The target is an acetyltransferase.

Target sequence: MPELLTPRLRCSPLQLDDWSFFLALQRDPQVMLYIADSRPLAEIREAFDSRLSPWTPGARHWLCLIVRDRQTHEPLGMTGYRHHEDDCAEVGFLFTPQAQGKGYGYESLQALCDFAFSAGGVRRLTATVTAGNIASKSLLQKTGFLLEGELRECYWLNGRWHNDWLFGLLPRDYHRPAAAAG

Starting minibinder sequence: SLSPEQLERAVATVRIMLREIAEDARERGIEPEEREGGIAAWARRTLGPILAHRFSADQRAQIYRALD

Here is the predicted structure of the unmutated complex.
């Protein structure tokens, strides 16, 4: 099970005692604004169960890492990816409202991409973002993801059909900043 | 085996999850699963597969004993 370290962050595999944090993210309307409508508890438990499953590179269920402040251990969000056919993988991330706007998403996504393209055995990363989610679009583009398409009226969310922005990242596109000392 | 701190956190989480399951069932008008055989038996029936992802059989036995 991977653990990812950055200057400010420790990203560690989901554990049982992350349940309340996991549930709180899934039920926060600010966090889920562009992600999904409210889900029944049973579906949230199923998602948690799947992400607790032992994970190795190439696994078809989500790798789920809890993003924590490296010094305080405060949970800030979660990040991960799910492997698909031909060693393509789809990334996903959620951050608490308090953790947004501080560069944590970018910092953790860079570490995730580094792992995915190396020990993770991923050939290509993808991301799907509901159109209008400018924060996620900007984060992905800063990391080197390229906008590859827009699917029209493909996703039901908050009472209407939304477009999805489709992003892709190849190893040669990845923007890795110089590692900070320490 | 689990450290005292790990055990305390696991037991607390199991109690939270079971309470939430019971509350959700009640809100939907469904009778919560009976706690026949006590809270440990209820945890094993309801959350056993989830616990198995991170805890060995011995560690799960530790958790079940601490629930009672």

All structures and effects described here come from a prediction model and may not reflect real binding.

## Variant 1

Could replacing the binder's Thr13 to Ser, Glu20 to Trp, Asp24 to Pro and Phe55 to Ile cost it some grip on the target? Yes, the predicted grip loosens greatly.

In the template (the best design so far, here the starting one), helix 1 sets Thr13 against target Leu16 and Asp17, Glu20 against target Trp19 with a hydrogen bond, and Asp24 against target Leu41. The binder's loop residue Phe55 also meets target Leu16. The variant cannot be placed reliably, and no single replacement can be blamed.

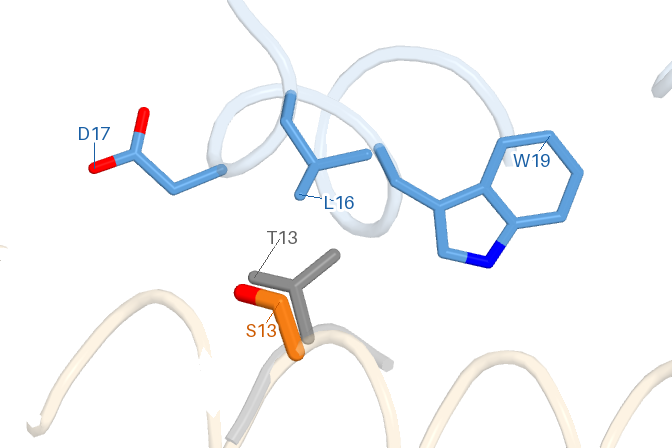
Thr13 to Ser, overlaid on the template's pose near target Leu16, Asp17 and Trp19, with the old side chain gray, the new one orange and the target's residues blue. Each close-up shows one of several predicted models, with close polar atoms joined by dashes; the text follows the consensus of the predictions, so the two can differ.

## Variant 2

If Glu20 to Lys went into the binder, would the complex be more or less stable? Much less stable, the model predicts.

The binding mode becomes uncertain. Glutamate can accept a hydrogen bond from the ring NH of target Trp19 and lysine cannot, so the loss of that bond, along with the reversed charge, is a plausible cause.

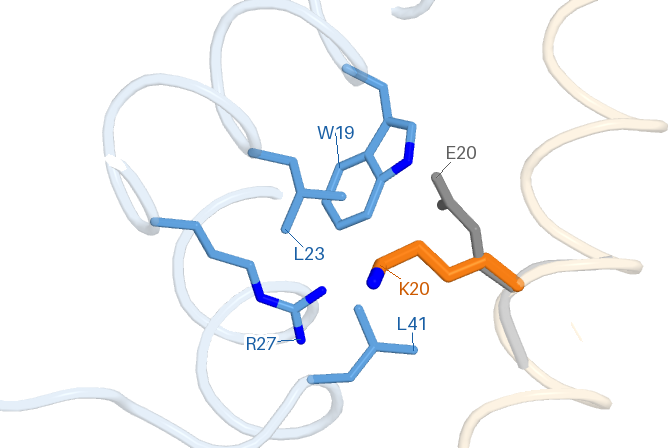
Glu20 to Lys, overlaid on the template's pose near target Trp19, Leu23, Arg27 and Leu41.

## Variant 3

Is Ile30 to Glu likely to make the binder stickier toward the target? Yes, it is predicted to be stickier.

Neither side chain at this loop position makes a lasting contact with the target, so the contacts do not explain the gain. Glu30 is carried into the new template.

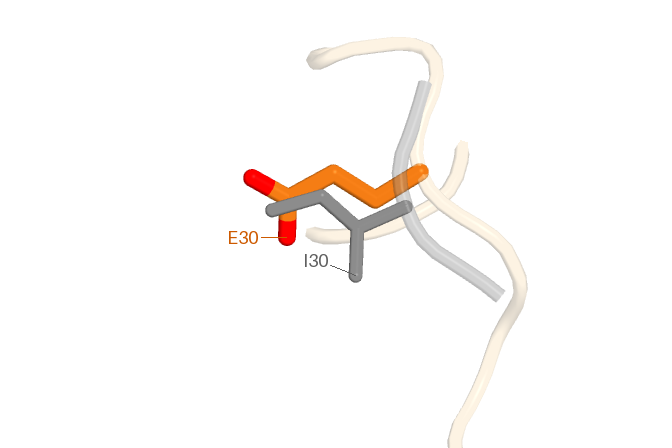
Ile30 to Glu, with no target residue close enough to be drawn.

## Variant 4

Does Ala25 to Leu weaken or strengthen the binder's association with the target? In the prediction, it does neither.

Although it lies in helix 1, position 25 does not consistently touch the target as either residue. The added bulk apparently has nothing there to grip, and the template keeps Ala25.

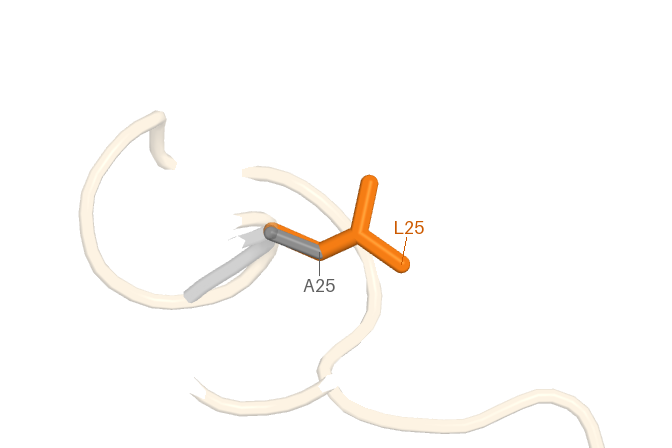
Ala25 to Leu, with no target residue within drawing range.

## Variant 5

True or false: Met17 to Ser makes the binder a weaker one. True, its predicted binding becomes far weaker.

Met17 extends from helix 1 to lie against target Trp19. Serine is short and polar, so it probably leaves that aromatic surface uncovered, and the model finds no dependable way to dock the variant.

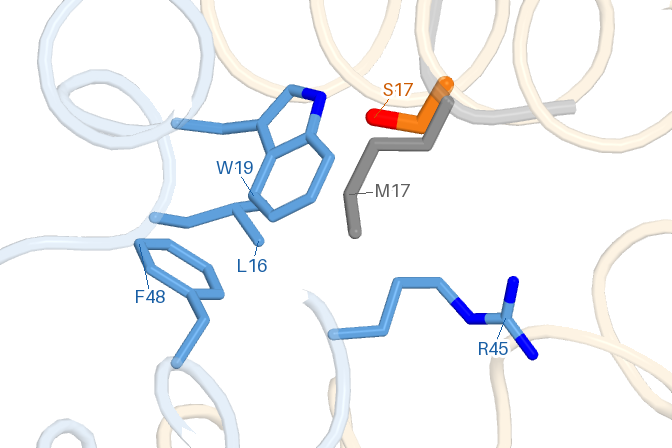
Met17 to Ser, overlaid on the template's pose near target Leu16, Trp19, Arg45 and Phe48.

## Variant 6

Does Arg54 to Tyr in the binder make the association less stable? Yes, it is computed to be much less stable.

From helix 2, Arg54 hydrogen-bonds to the backbone of target Leu14 and Leu52 and rests against the latter. Tyrosine only leans on target Gln15. Binder Arg9 also loses close contact with target Asp17, as does binder His53 with target Pro54. Arginine's long, many-donor side chain seems suited to bridging two backbone carbonyls in a way that tyrosine is not.

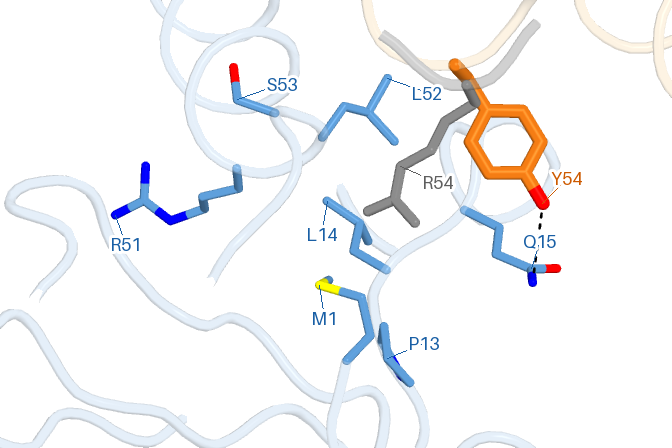
Arg54 to Tyr among target residues including Leu14, Gln15 and Leu52.

## Variant 7

Could Arg9 to Lys, Glu20 to Arg, Ile21 to Thr and Leu51 to Val together cost the binder some grip? Yes, the modelled grip is far looser.

In the template, Arg9 forms a salt bridge with target Asp17, Ile21 touches target Arg45, and Leu51 touches target Leu16. The variant has no trustworthy placement. A positive charge at binder position 20 echoes variant 2, but the other replacements could also contribute.

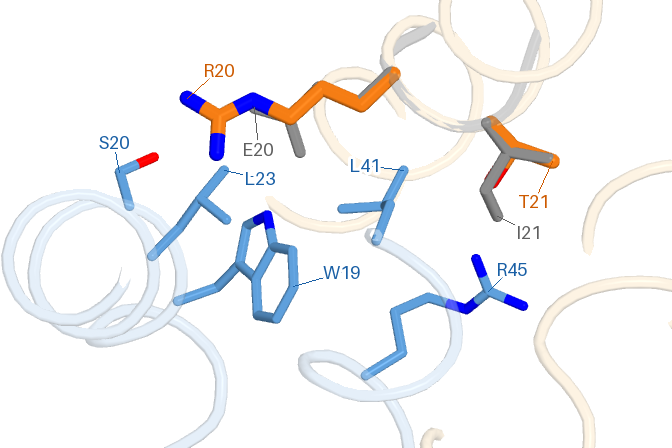
Glu20 to Arg and Ile21 to Thr, overlaid on the template's pose near target Trp19, Leu41 and Arg45.

## Variant 8

With Ile50 to Met in the binder, would the complex be more or less stable? It is expected to be more stable.

Ile50, in helix 2, reaches only target Asp49, whereas methionine also reaches target Phe48 and Leu52. Its longer, flexible chain probably fits this hydrophobic patch better, enough to outweigh the lost hydrogen bond between binder His53 and the backbone of target Asp49. Met50 joins the template.

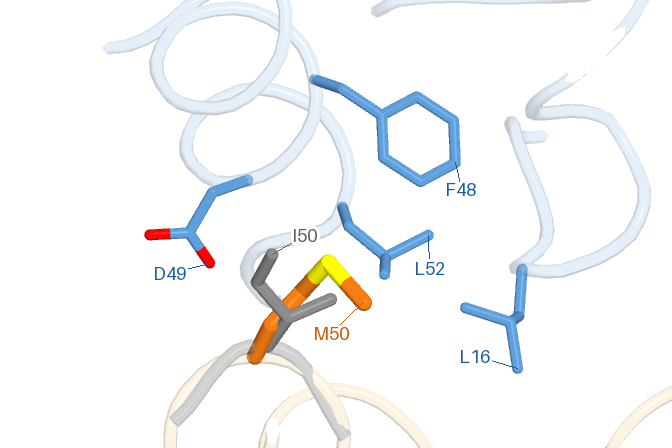
Ile50 to Met beside target Leu16, Phe48, Asp49 and Leu52.

## Variant 9

Is Asp24 to Asn likely to make the binder stickier? No, the prediction is that it becomes far less sticky.

Asp24 sits against target Leu41, and with asparagine the binder's position is no longer well defined. The two side chains are similar in size, which suggests that the negative charge matters, though the leucine contact does not explain why.

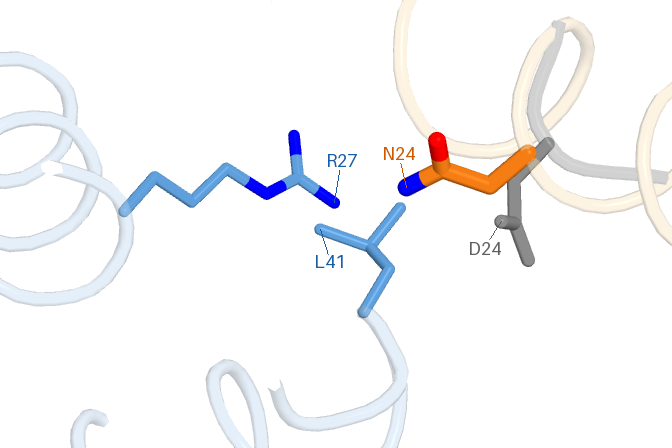
Asp24 to Asn, overlaid on the template's pose near target Arg27 and Leu41.

## Variant 10

Do the binder replacements Ala10 to Asn, Glu34 to Asp, Arg35 to Lys and Leu51 to Ile weaken or strengthen the association? They strengthen it, according to the model.

In helix 1, Ala10 only grazes target Leu16, while Asn10 settles against target Asp17. Ile51 draws back from target Leu16, and binder Met50 now reaches that residue. The binder's loop positions 34 and 35 have no regular target contact before or after. The credit cannot be divided, and all four replacements enter the template.

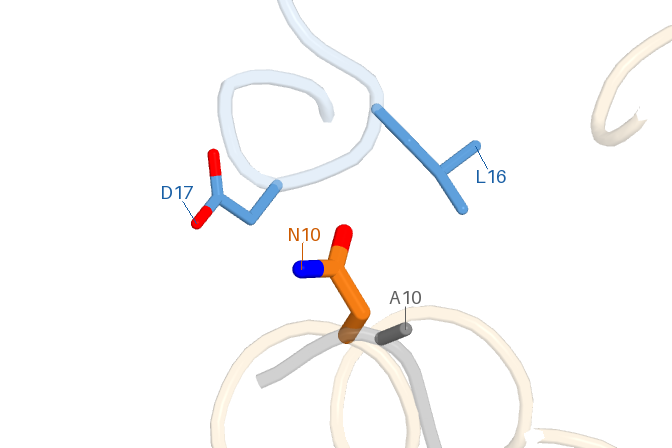
Ala10 to Asn beside target Leu16 and Asp17.

## Variant 11

True or false: Glu20 to Asn, Asp24 to Asn, Leu47 to Phe and His53 to Tyr together weaken the binder. True, the computed binding is far weaker.

In the template, His53 of helix 2 hydrogen-bonds to target Asp49 and Ser53 and nestles against target Leu52 and Pro54, while binder Leu47 has no stable target contact. The variant cannot be docked with any certainty. It removes both interface acids of helix 1, and Asn24 alone was already costly, so little can be concluded about Tyr53 or Phe47.

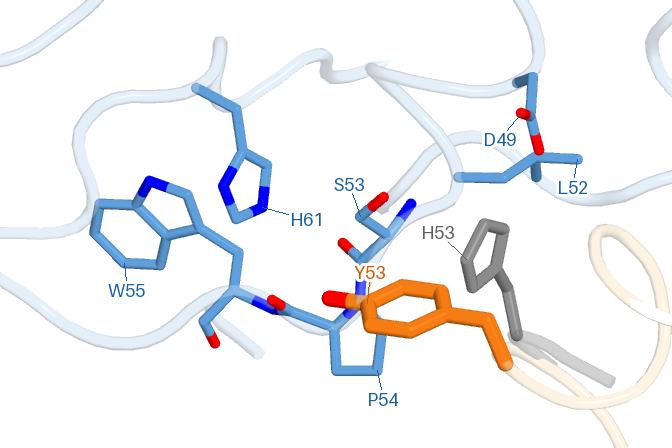
His53 to Tyr, overlaid on the template's pose near target Asp49, Leu52, Ser53 and Pro54.

## Variant 12

Does Asp24 to Pro in the binder make the association less stable? Yes, predicted stability falls.

Proline gives up the contact with target Leu41, although binder Glu20 now lies against both that residue and target Trp19. Like asparagine, proline removes the negative charge, and it may also strain helix 1. The contacts do not settle why this loss is milder than that seen with asparagine on an earlier template.

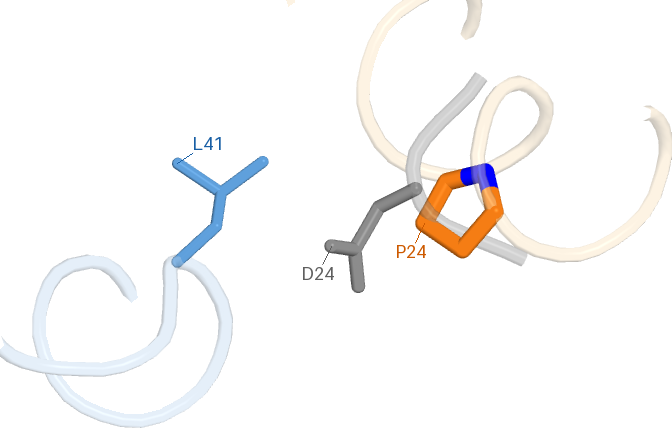
Asp24 to Pro beside target Leu41.

## Variant 13

Could Thr13 to Asp cost the binder some of its grip? Yes, the grip is expected to loosen sharply.

The template's Thr13 touches target Leu16, Asp17 and Trp19. Aspartate would put a negative charge next to an acid and two hydrophobic side chains, which may be why no convincing bound arrangement emerges.

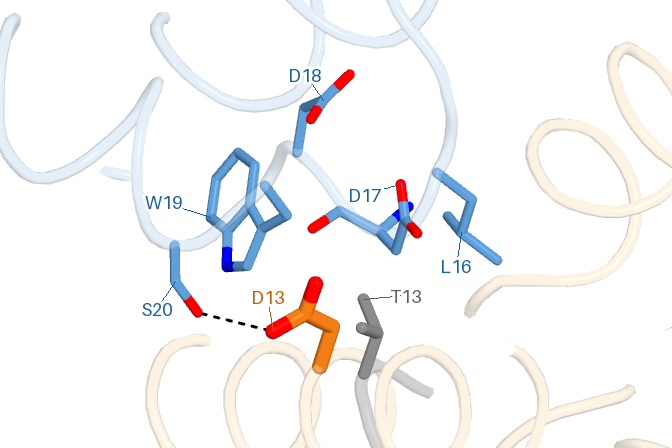
Thr13 to Asp beside target Leu16, Asp17, Asp18, Trp19 and Ser20.

## Variant 14

If His53 to Leu went into the binder, would the complex be more or less stable? Less stable, by the model's estimate.

Leucine still touches target Leu52 and Ser53, but loses both hydrogen bonds and the contacts with target Asp49 and Pro54. Binder Arg54 gains a hydrogen bond to target Gln15, while binder Met17 leaves target Arg45. The site seems to favor histidine's polar ring over hydrophobic bulk alone.

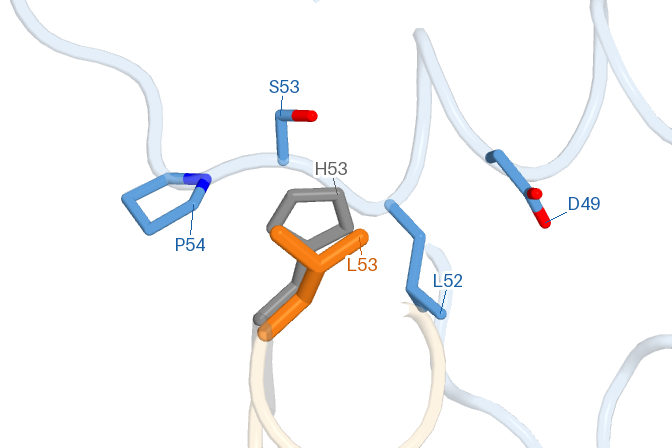
His53 to Leu beside target Asp49, Leu52, Ser53 and Pro54.

## Variant 15

Are Met50 to Phe, His53 to Ala, Arg54 to Lys and Phe55 to Val likely to make the binder stickier? No, it is predicted to be much less sticky.

Phe50 keeps all of methionine's partners, but Ala53 merely brushes target Pro54, and Lys54 touches target Leu52 without arginine's backbone bonds. Val55 falls short of target Leu16, and binder Met17 loses target Arg45. The missing hydrogen bonds are a likely cause, though the effects cannot be separated.

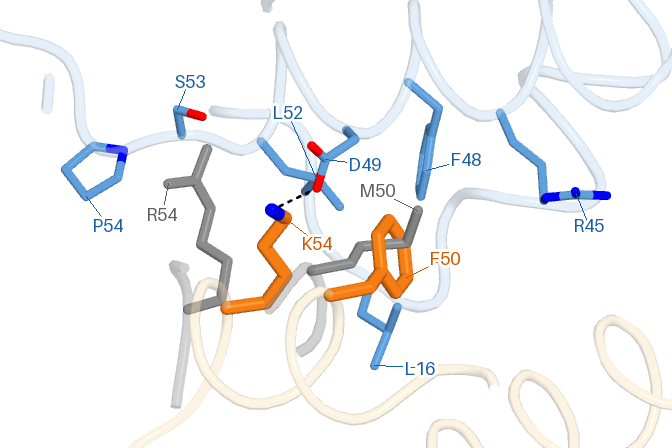
Arg54 to Lys and Met50 to Phe near target Leu16, Phe48, Asp49 and Leu52.

## Variant 16

Do Val14 to Ala, Glu20 to Tyr, Ile21 to Phe and Met50 to Ile weaken or strengthen the binder's association? They greatly weaken the modelled association.

Binder Val14 only skims target Leu16 in the template, and the variant's own contacts are too uncertain to read. Removing Glu20 and undoing Met50 both go against earlier results, so the effects of Ala14 and Phe21 remain unknown.

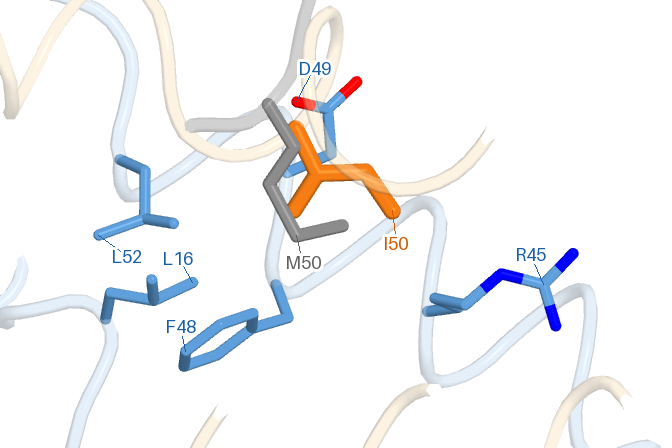
Met50 to Ile, overlaid on the template's pose near target Leu16, Phe48, Asp49 and Leu52.

## Variant 17

True or false: Thr13 to Ile, Ile16 to Arg, Met50 to Leu and Ile51 to Leu together weaken the binder. True, predicted binding drops steeply.

Binder Ile13 loses target Trp19, and Leu50 loses target Leu16 and Asp49. Binder Arg9 loses close contact with target Asp17, and binder Met17 and Ile21 both leave target Arg45.

There are gains too. Where binder Ile16 just grazed target Trp19 and Ser20, Arg16 hydrogen-bonds to Ser20. Binder Glu20 also bonds to that serine and lies against target Trp19, and binder Leu51 and Met17 meet target Leu16. The new contacts apparently do not compensate, but no one replacement is shown to be responsible.

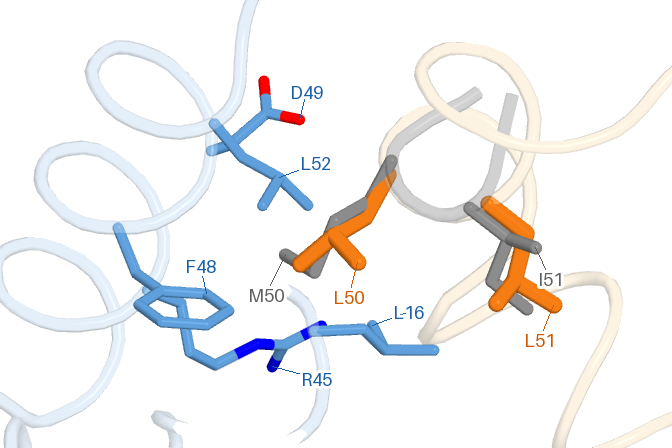
Met50 to Leu and Ile51 to Leu near target Leu16, Phe48, Asp49 and Leu52.

## Variant 18

Does Glu20 to Lys in the current binder template make the association less stable? Yes, it is computed to be far less stable.

As in variant 2, lysine replaces the residue that hydrogen-bonds to target Trp19, and the binding mode becomes uncertain. The replacements adopted since then do not appear to make Glu20 dispensable.

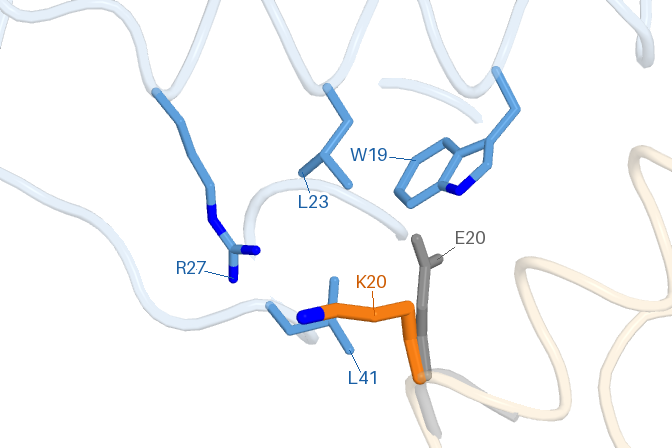
Glu20 to Lys, overlaid on the template's pose beside target Trp19, Leu23, Arg27 and Leu41.

## The resulting design

The best design overall is variant 10, which carries Ala10 to Asn, Ile30 to Glu, Glu34 to Asp, Arg35 to Lys, Ile50 to Met and Leu51 to Ile. It is predicted to bind far better than the starting design, with a confidently modelled interface.

Final sequence: SLSPEQLERNVATVRIMLREIAEDARERGEEPEDKEGGIAAWARRTLGPMIAHRFSADQRAQIYRALD

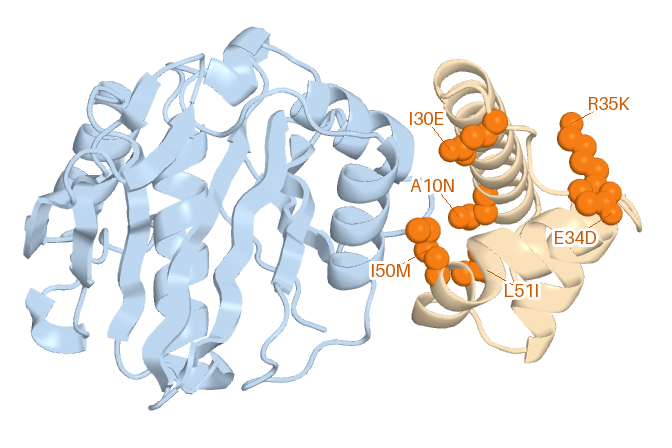
The final complex, with the target pale blue, the binder pale orange and the side chains that differ from the start as orange spheres.

## What the predictions favor

On binder helix 1, the predictions favor threonine at 13 against target Leu16, Asp17 and Trp19, and a long hydrophobic methionine at 17 against target Trp19 and Arg45. They favor acids at 20 and 24, with glutamate hydrogen-bonding to target Trp19 and aspartate beside target Leu41. Binder Arg9 and Asn10 meet target Asp17, Ile21 meets target Arg45, and the loop's Phe55 covers target Leu16, though none of these is tested alone.

On binder helix 2, they favor flexible methionine at 50 across target Leu16, Phe48, Asp49 and Leu52. Histidine at 53 bonds to target Asp49 and Ser53, and arginine at 54 bridges the backbone of target Leu14 and Leu52. Away from the interface, glutamate at binder position 30 is preferred to isoleucine, for reasons the contacts do not reveal.

The predictions argue against giving the binder a negative charge at 13, a small polar residue at 17, a positive charge at 20, asparagine or proline at 24, or side chains that give up the hydrogen bonds at 53 and 54.